Mutating a nanobody against a bacterial GIY-YIG nuclease family protein

The target is a bacterial GIY-YIG nuclease family protein.

Target sequence: MKLYSVYILECENDKLYTGITTDVERRFREHLSGRGAKFTRMHRPIQIVYCQEFEDRSSALKAEAEIKKLNKAAKLKLIQEHAVDGP

Starting nanobody, numbered sequentially rather than by an antibody scheme: QVQLVETGGGLVQPGGSLRLSCAASGFTFSRYLMGWARQVPGKGLEWVSRIFSIGTTIWQDSVKGRFTISRDNAKSTVYLQMNSLKPEDTAVYYCAKNSISKNRIFDLWGQGTQVTVSS

Backbone model:
């Protein structure tokens, strides 16, 4: 069973991009090659800064939509508050 | 191989200052979100502050105005300037490099440096 992930990319020009996928590293490579989204062709992706797994697609889509509604300050707070596993 | 080496910890009195440094190697430093987390006794691990590739910073509210994070991409080094230190800031401070593995954020960590704030 493939898990869906909601992710956030740091992009050029101080932009953040939110997306959904089952394979974040593959999707990041698609964004880098220009085969991802218009947003990331306009603002080149730098790295993945947030990733949350979900048990089903419906839950992931709801979370993606909620995160996309956040302004930048709220997205940064979400990124800062993401749980840490540690050394 | 990725290496992160923290320095600058120690014993300091309340109100004092310390400057932590994290020397990084084994990756293209300028491309990565870097940060500092701390392990407070009895409370687990928490993010203190992080600094994005392009220089944008984020912080824990309890350190705002007292701590400053900065990076020097030419030296592959991230810094944490800690002023007005309080006993509550006592912790092992770890440098972290953003990474991902198996669809999860999987930060890479240094060995940590002890900061003790005590009279």
């Amino acid at each position: 069973m493939k898990l869906y992930s909601v992710y956030i990319l740091e992009c050029e020009n101080d932009k953040l991009y939110t997306g959904i996928t089952t394979d974040v590293e593959r999707r990041f490579r698609e964004h880098l090659s220009g085969r991802g989204a218009k947003f990331t062709r306009m603002h080149r992706p730098i790295q993945i800064v947030y990733c949350q797994e979900f048990e089903d697609r419906s839950s992931a889509l709801k979370a993606e939509a909620e995160i996309k509604k956040l302004n930048k300050a709220a997205k940064l707070k979400l990124i800062q508050e993401h749980a840490v596993d540690g050394p | 191989q990725v290496q992160l080496v923290e320095t600058g910890g120690g014993l300091v009195q309340p109100g004092g200052s310390l400057r932590l440094s994290c020397a990084a190697s084994g990756f293209t430093f300028s491309r990565y979100l870097m940060g500092w987390a701390r392990q407070v006794p009895g409370k687990g691990l928490e993010w203190v502050s992080r600094i994005f590739s392009i220089g944008t910073t984020i912080w824990q509210d309890s350190v705002k105005g007292r701590f400053t994070i900065s990076r020097d991409n030419a030296k592959s080094t991230v810094y944490l300037q800690m002023n007005s230190l309080k006993p509550e800031d006592t912790a092992v401070y770890y440098c972290a490099k953003n990474s991902i593995s198996k669809n999860r954020i999987f930060d890479l960590w240094g060995q940590g440096t002890q900061v003790t704030v005590s009279s």

Every structure and binding outcome here is computed, and none has been measured.

The first candidate is N98->K, in the binder's CDR3 loop, where the asparagine hydrogen-bonds to target Q47 and the backbone of target I48. This variant is predicted to be a far weaker binder than its parent, the best design so far. Modelling finds no reliable placement for it, probably because a long, charged lysine cannot reproduce the bonds of a short amide.

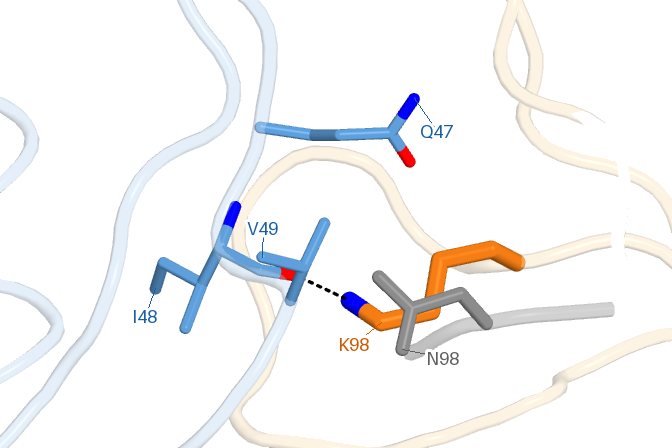
N98->K beside target Q47, I48 and V49, with the old side chain gray, the new one orange and target residues blue. Dashes in these pictures mark polar contacts in a single prediction; the text follows the consensus of the predictions, so the two can differ.

Next comes K102->R/I105->L, both in CDR3. K102 grazes target E25 and E53, while I105 rests against target I48, V49, Y50 and H82. Relative to the parent, the pair makes the nanobody a better predicted binder, and both mutations are carried forward. The backbone of R102 now bonds to target E25, as does neighboring binder N103, and L105 exchanges target H82 for C51. Either loop anchoring or hydrophobic fit could be responsible; this candidate cannot separate them.

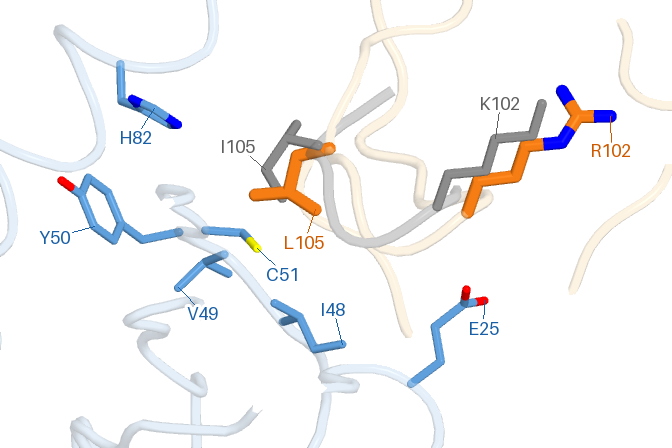
K102->R/I105->L with target E25, I48 through C51, and H82.

I58->Q/N98->L changes a CDR2 isoleucine lying on target L76 and Q80, along with the asparagine bonded to target Q47 and I48. Its computed binding is judged far worse than the parent's, and no dependable complex emerges. Leucine is close to asparagine in size, but its side chain cannot hydrogen-bond, and glutamine makes a greasy contact polar. Either could hurt.

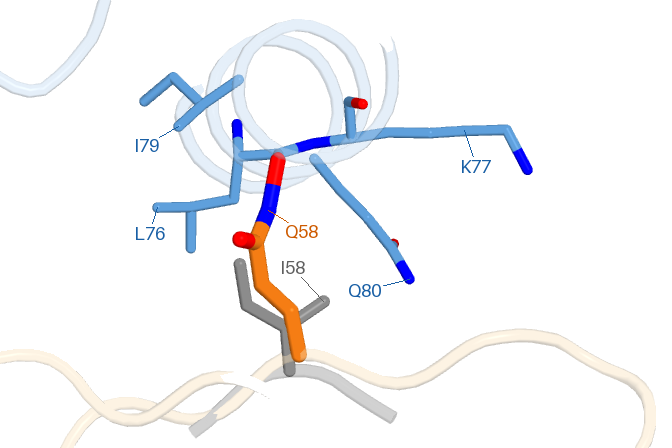
I58->Q near target L76, K77, I79 and Q80.

R31->V/N98->M alters a CDR1 residue whose backbone bonds to target Q47, and again replaces the amide facing target Q47 and I48. Predicted binding strength seems far lower than for the parent. The binding orientation is uncertain, so new contacts cannot be read. Valine retains a backbone able to bond, whereas methionine lacks the amide, which makes position 98 the likelier cause without proving it.

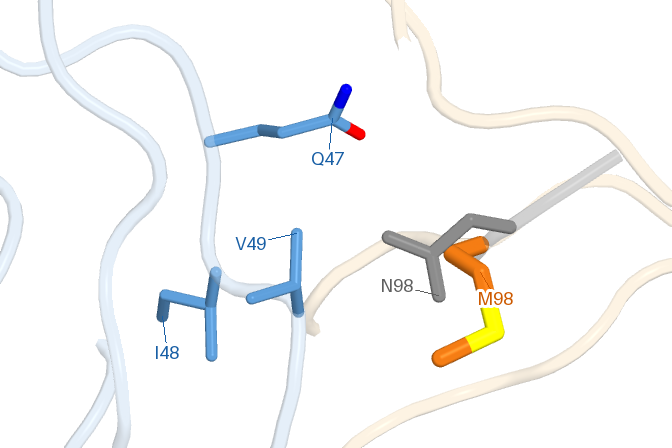
N98->M alongside target Q47, I48 and V49.

L105->I restores the original isoleucine while keeping R102, removing a leucine that touches target I48 through C51. The variant is expected to bind more weakly than the parent. Isoleucine covers the same residues and adds target H82, but binder R102 loses its bond to target E25, and binder R50 its bond to the backbone of target Q80. Leucine therefore contributes in its own right, perhaps because isoleucine's branch next to the backbone changes how the loop sits.

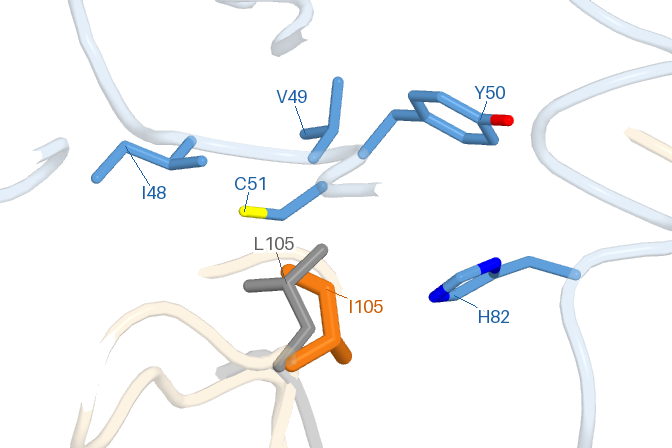
L105->I against target I48 through C51 and H82.

In CDR3, N103->V/F106->N replaces an asparagine that touches target D23 and bonds to the backbone of V24 and E25, plus a phenylalanine that just brushes target D85. These mutations make the nanobody a much poorer binder in the prediction. V103 holds no consistent contact, and N106 remains marginal. Losing the polar anchor at 103 is a plausible reason, although F106 may also support the loop's shape.

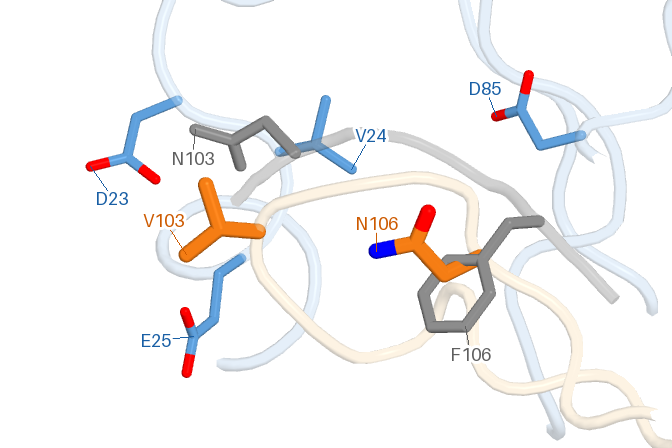
N103->V/F106->N with target D23, V24, E25 and D85.

L33->Y/I100->V spans CDR1 and CDR3. L33 bonds through its backbone to target Q47, and I100 leans on target E25. Compared with the parent, modelled binding is judged far worse. Y33 keeps the bond and presses against target Q47 and V49, while V100 moves to target F28 and I48. Binder R31 and S53 lose their backbone bonds to target Q47 and E10, suggesting that the pair shifts the nanobody on its site.

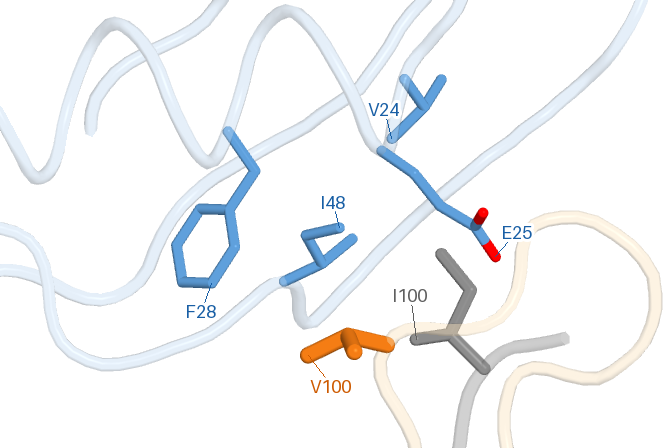
I100->V among target V24, E25, F28 and I48.

R104->Y replaces a CDR3 arginine that lies against target E53 and forms a salt bridge with it. Binding is predicted to be weaker than for the parent. Tyrosine only skims target D85, and binder I100 and R102 lose contacts with target E25. Removing a positive charge beside an acidic residue may loosen this stretch of the loop.

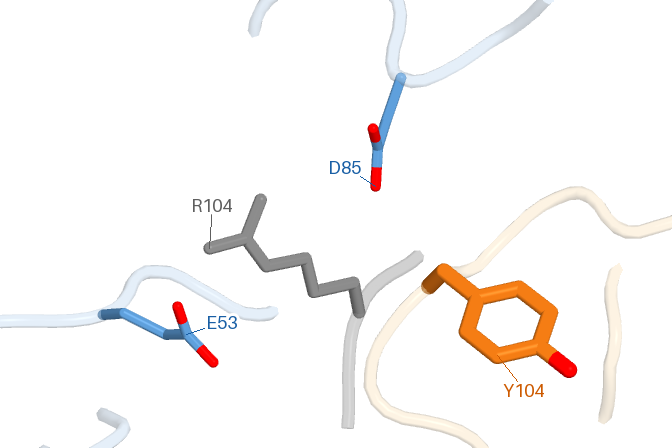
R104->Y with target E53 and D85.

I54->L changes a CDR2 residue that touches target D14 and bonds through its backbone to target E10. This variant is a stronger predicted binder than the parent and takes its place. Leucine keeps the backbone bond and now rests on target E12 and I46. Nearby, binder T56 trades its bond to target D14 for contact with L76, and binder I58 reaches target I79. Leucine's shape seems to seat CDR2 better on these hydrophobic side chains.

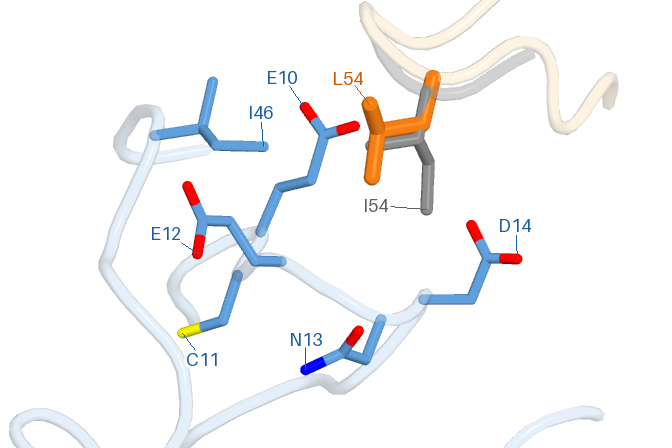
I54->L beside target E10 through D14 and I46.

L105->I is now tried with L54 present, in a parent where L105 contacts target I48, V49 and Y50. The mutation makes the nanobody a poorer predicted binder. Isoleucine adds target C51, but binder N103 again leaves target D23, and binder D107 comes close to the similarly negative target D85. A subtle repositioning of the loop may cost more than the added contact gains.

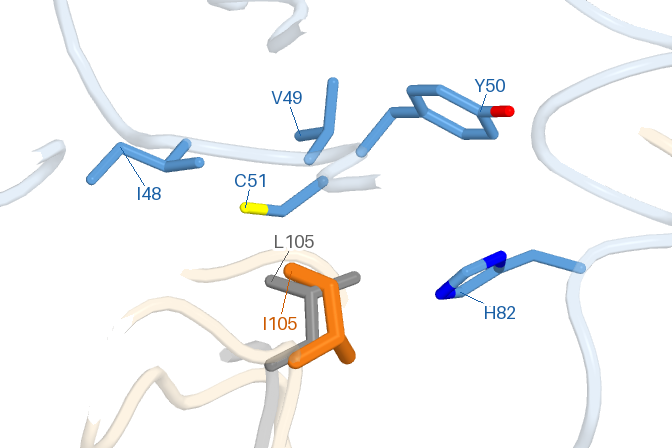
L105->I facing target I48, V49, Y50, C51 and H82.

F52->Y/L105->V alters the CDR2 ring nestled among target E10, V49, L76 and I79, and the leucine on target I48 through Y50. Its predicted binding is rated far below the parent's, with no trustworthy docking arrangement. The added hydroxyl may suit a largely nonpolar patch poorly, and valine is shorter than leucine and branched like isoleucine. Their effects cannot be told apart here.

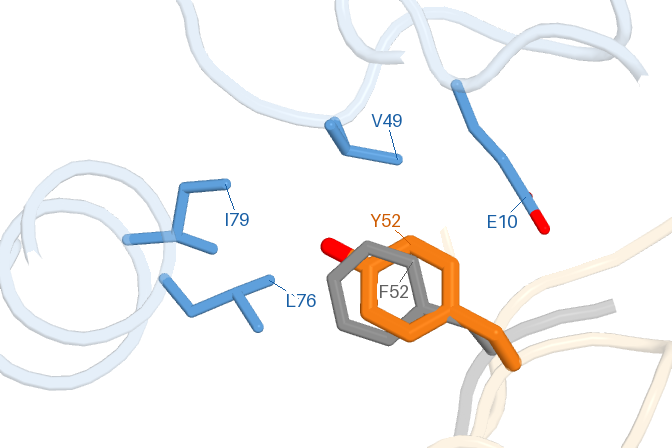
F52->Y laid onto the parent's pose, with target E10, V49, L76 and I79.

R104->K substitutes lysine for the arginine paired with target E53. Computed binding strength seems level with the parent, which stays unchanged. Lysine only grazes E53, so that particular salt bridge appears dispensable. Taken with the tyrosine result, this suggests that positive charge in the area matters more than exact pairing.

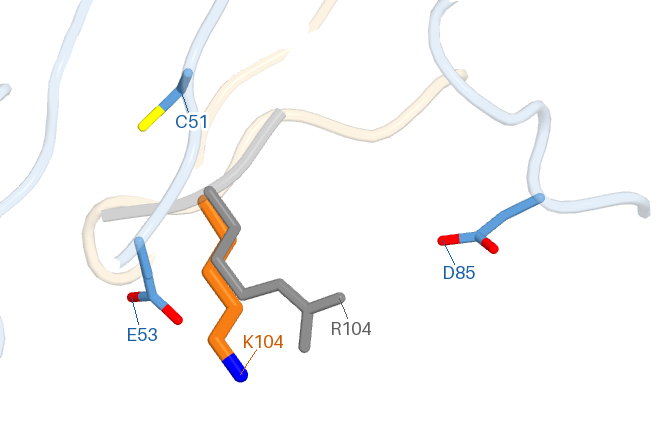
R104->K near target C51, E53 and D85.

F52->N puts a small amide in place of the ring touching target E10, V49, L76 and I79. The variant is modelled as a far weaker binder than the parent, and its position on the target is unresolved. As a single mutation it points directly to F52, whose broad nonpolar face probably covers this patch in a way asparagine cannot.

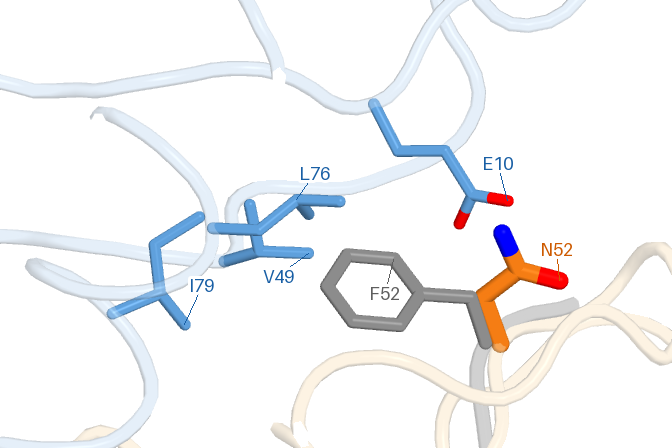
F52->N superimposed on the parent's pose, beside target E10, V49, L76 and I79.

N98->T exchanges the amide bonded to target Q47 and I48 for a small side chain bearing a hydroxyl. Relative to the parent, it is expected to make a far poorer binder. Threonine finds no lasting partner, and binder R31 loses its backbone bond to target Q47. Polarity alone seems insufficient: asparagine's reach and its ability to donate and accept bonds through separate atoms would explain all the substitutions tried here.

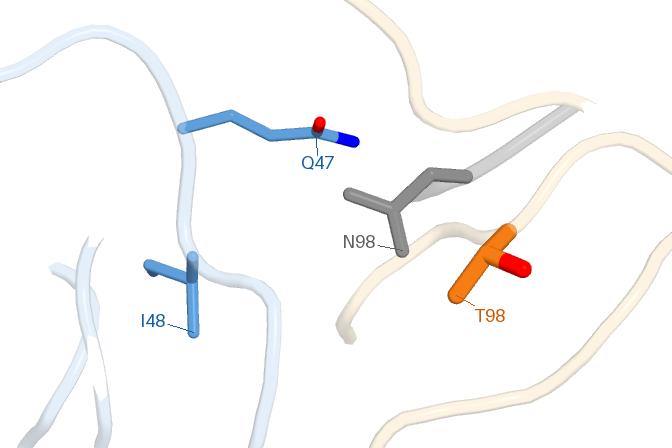
N98->T next to target Q47 and I48.

S53->T/L105->I changes a CDR2 serine whose backbone bonds to target E10, together with the leucine on target I48 through Y50. Set against the parent, its predicted binding is judged worse. T53 adds a bond to target E10 and touches I46, and I105 keeps leucine's partners, but binder R31 loses its bond to target Q47. Since L105->I is unfavorable alone, threonine's own effect remains unclear.

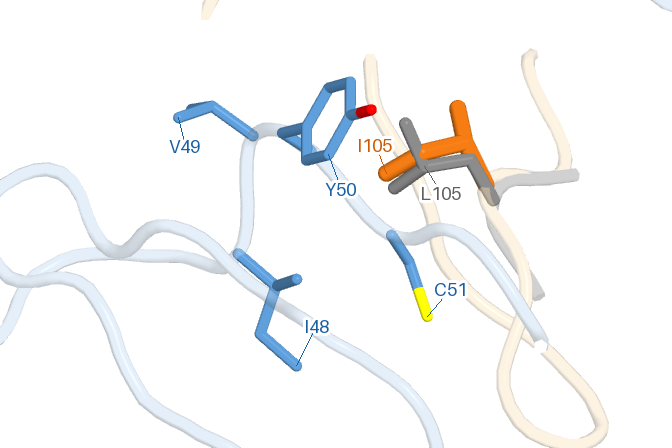
L105->I with target I48 through C51.

R104->N places a short, neutral amide where arginine meets target E53. Modelled binding strength seems far lower than for the parent. N104 makes no stable contact, binder I100 leaves target V24 and E25, and binder N103 leaves target D23. This fits a role for positive charge, though the contacts do not clearly explain why asparagine costs more than tyrosine did in an earlier parent.

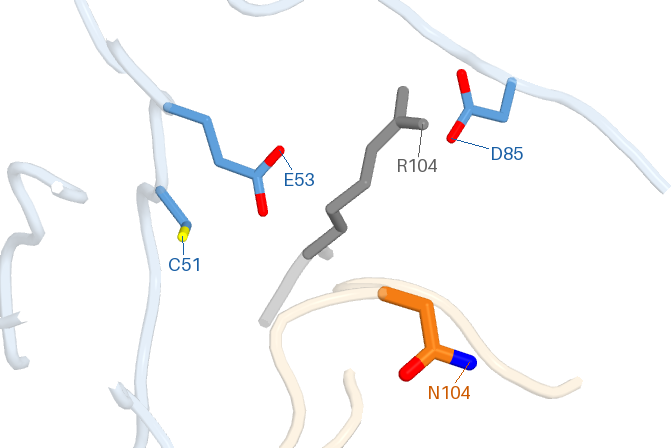
R104->N beside target C51, E53 and D85.

The best design overall carries I54->L/K102->R/I105->L. It is predicted to bind far better than the starting nanobody, with a confidently modelled interface.

Final sequence: QVQLVETGGGLVQPGGSLRLSCAASGFTFSRYLMGWARQVPGKGLEWVSRIFSLGTTIWQDSVKGRFTISRDNAKSTVYLQMNSLKPEDTAVYYCAKNSISRNRLFDLWGQGTQVTVSS

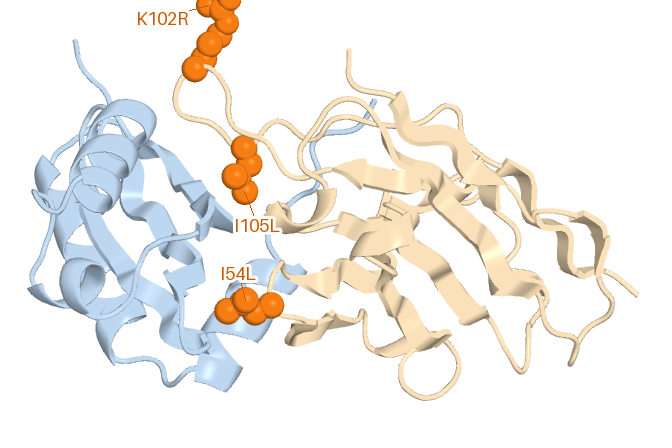
The final complex, with the target pale blue, the binder pale orange and the side chains that differ from the start as orange spheres.

The predictions favor a binder that meets the target's Q47 to Y50 strand with both hydrogen bonds and hydrophobic contact. On the binder, that means asparagine at 98, backbone bonds from 31 and 33, and leucine at 105. In CDR2 they favor phenylalanine at 52, over target V49, L76 and I79, and leucine at 54, against target E12 and I46.

Elsewhere in CDR3, they favor arginine or lysine at 104, near target E53, and probably asparagine at 103 to bond with the target backbone around V24. Binder R102 is retained, but its separate benefit is unestablished. Framework residues L45, W47, Y94 and W109 cover the target's V84 to P87 tail, although no mutation tests them.

The predictions argue against replacing binder N98, making 52 small and polar, neutralizing 104, or putting isoleucine at 105. They also caution against choosing a side chain because it touches more of the target, since several variants gain local contacts, lose hydrogen bonds elsewhere and are expected to bind less well.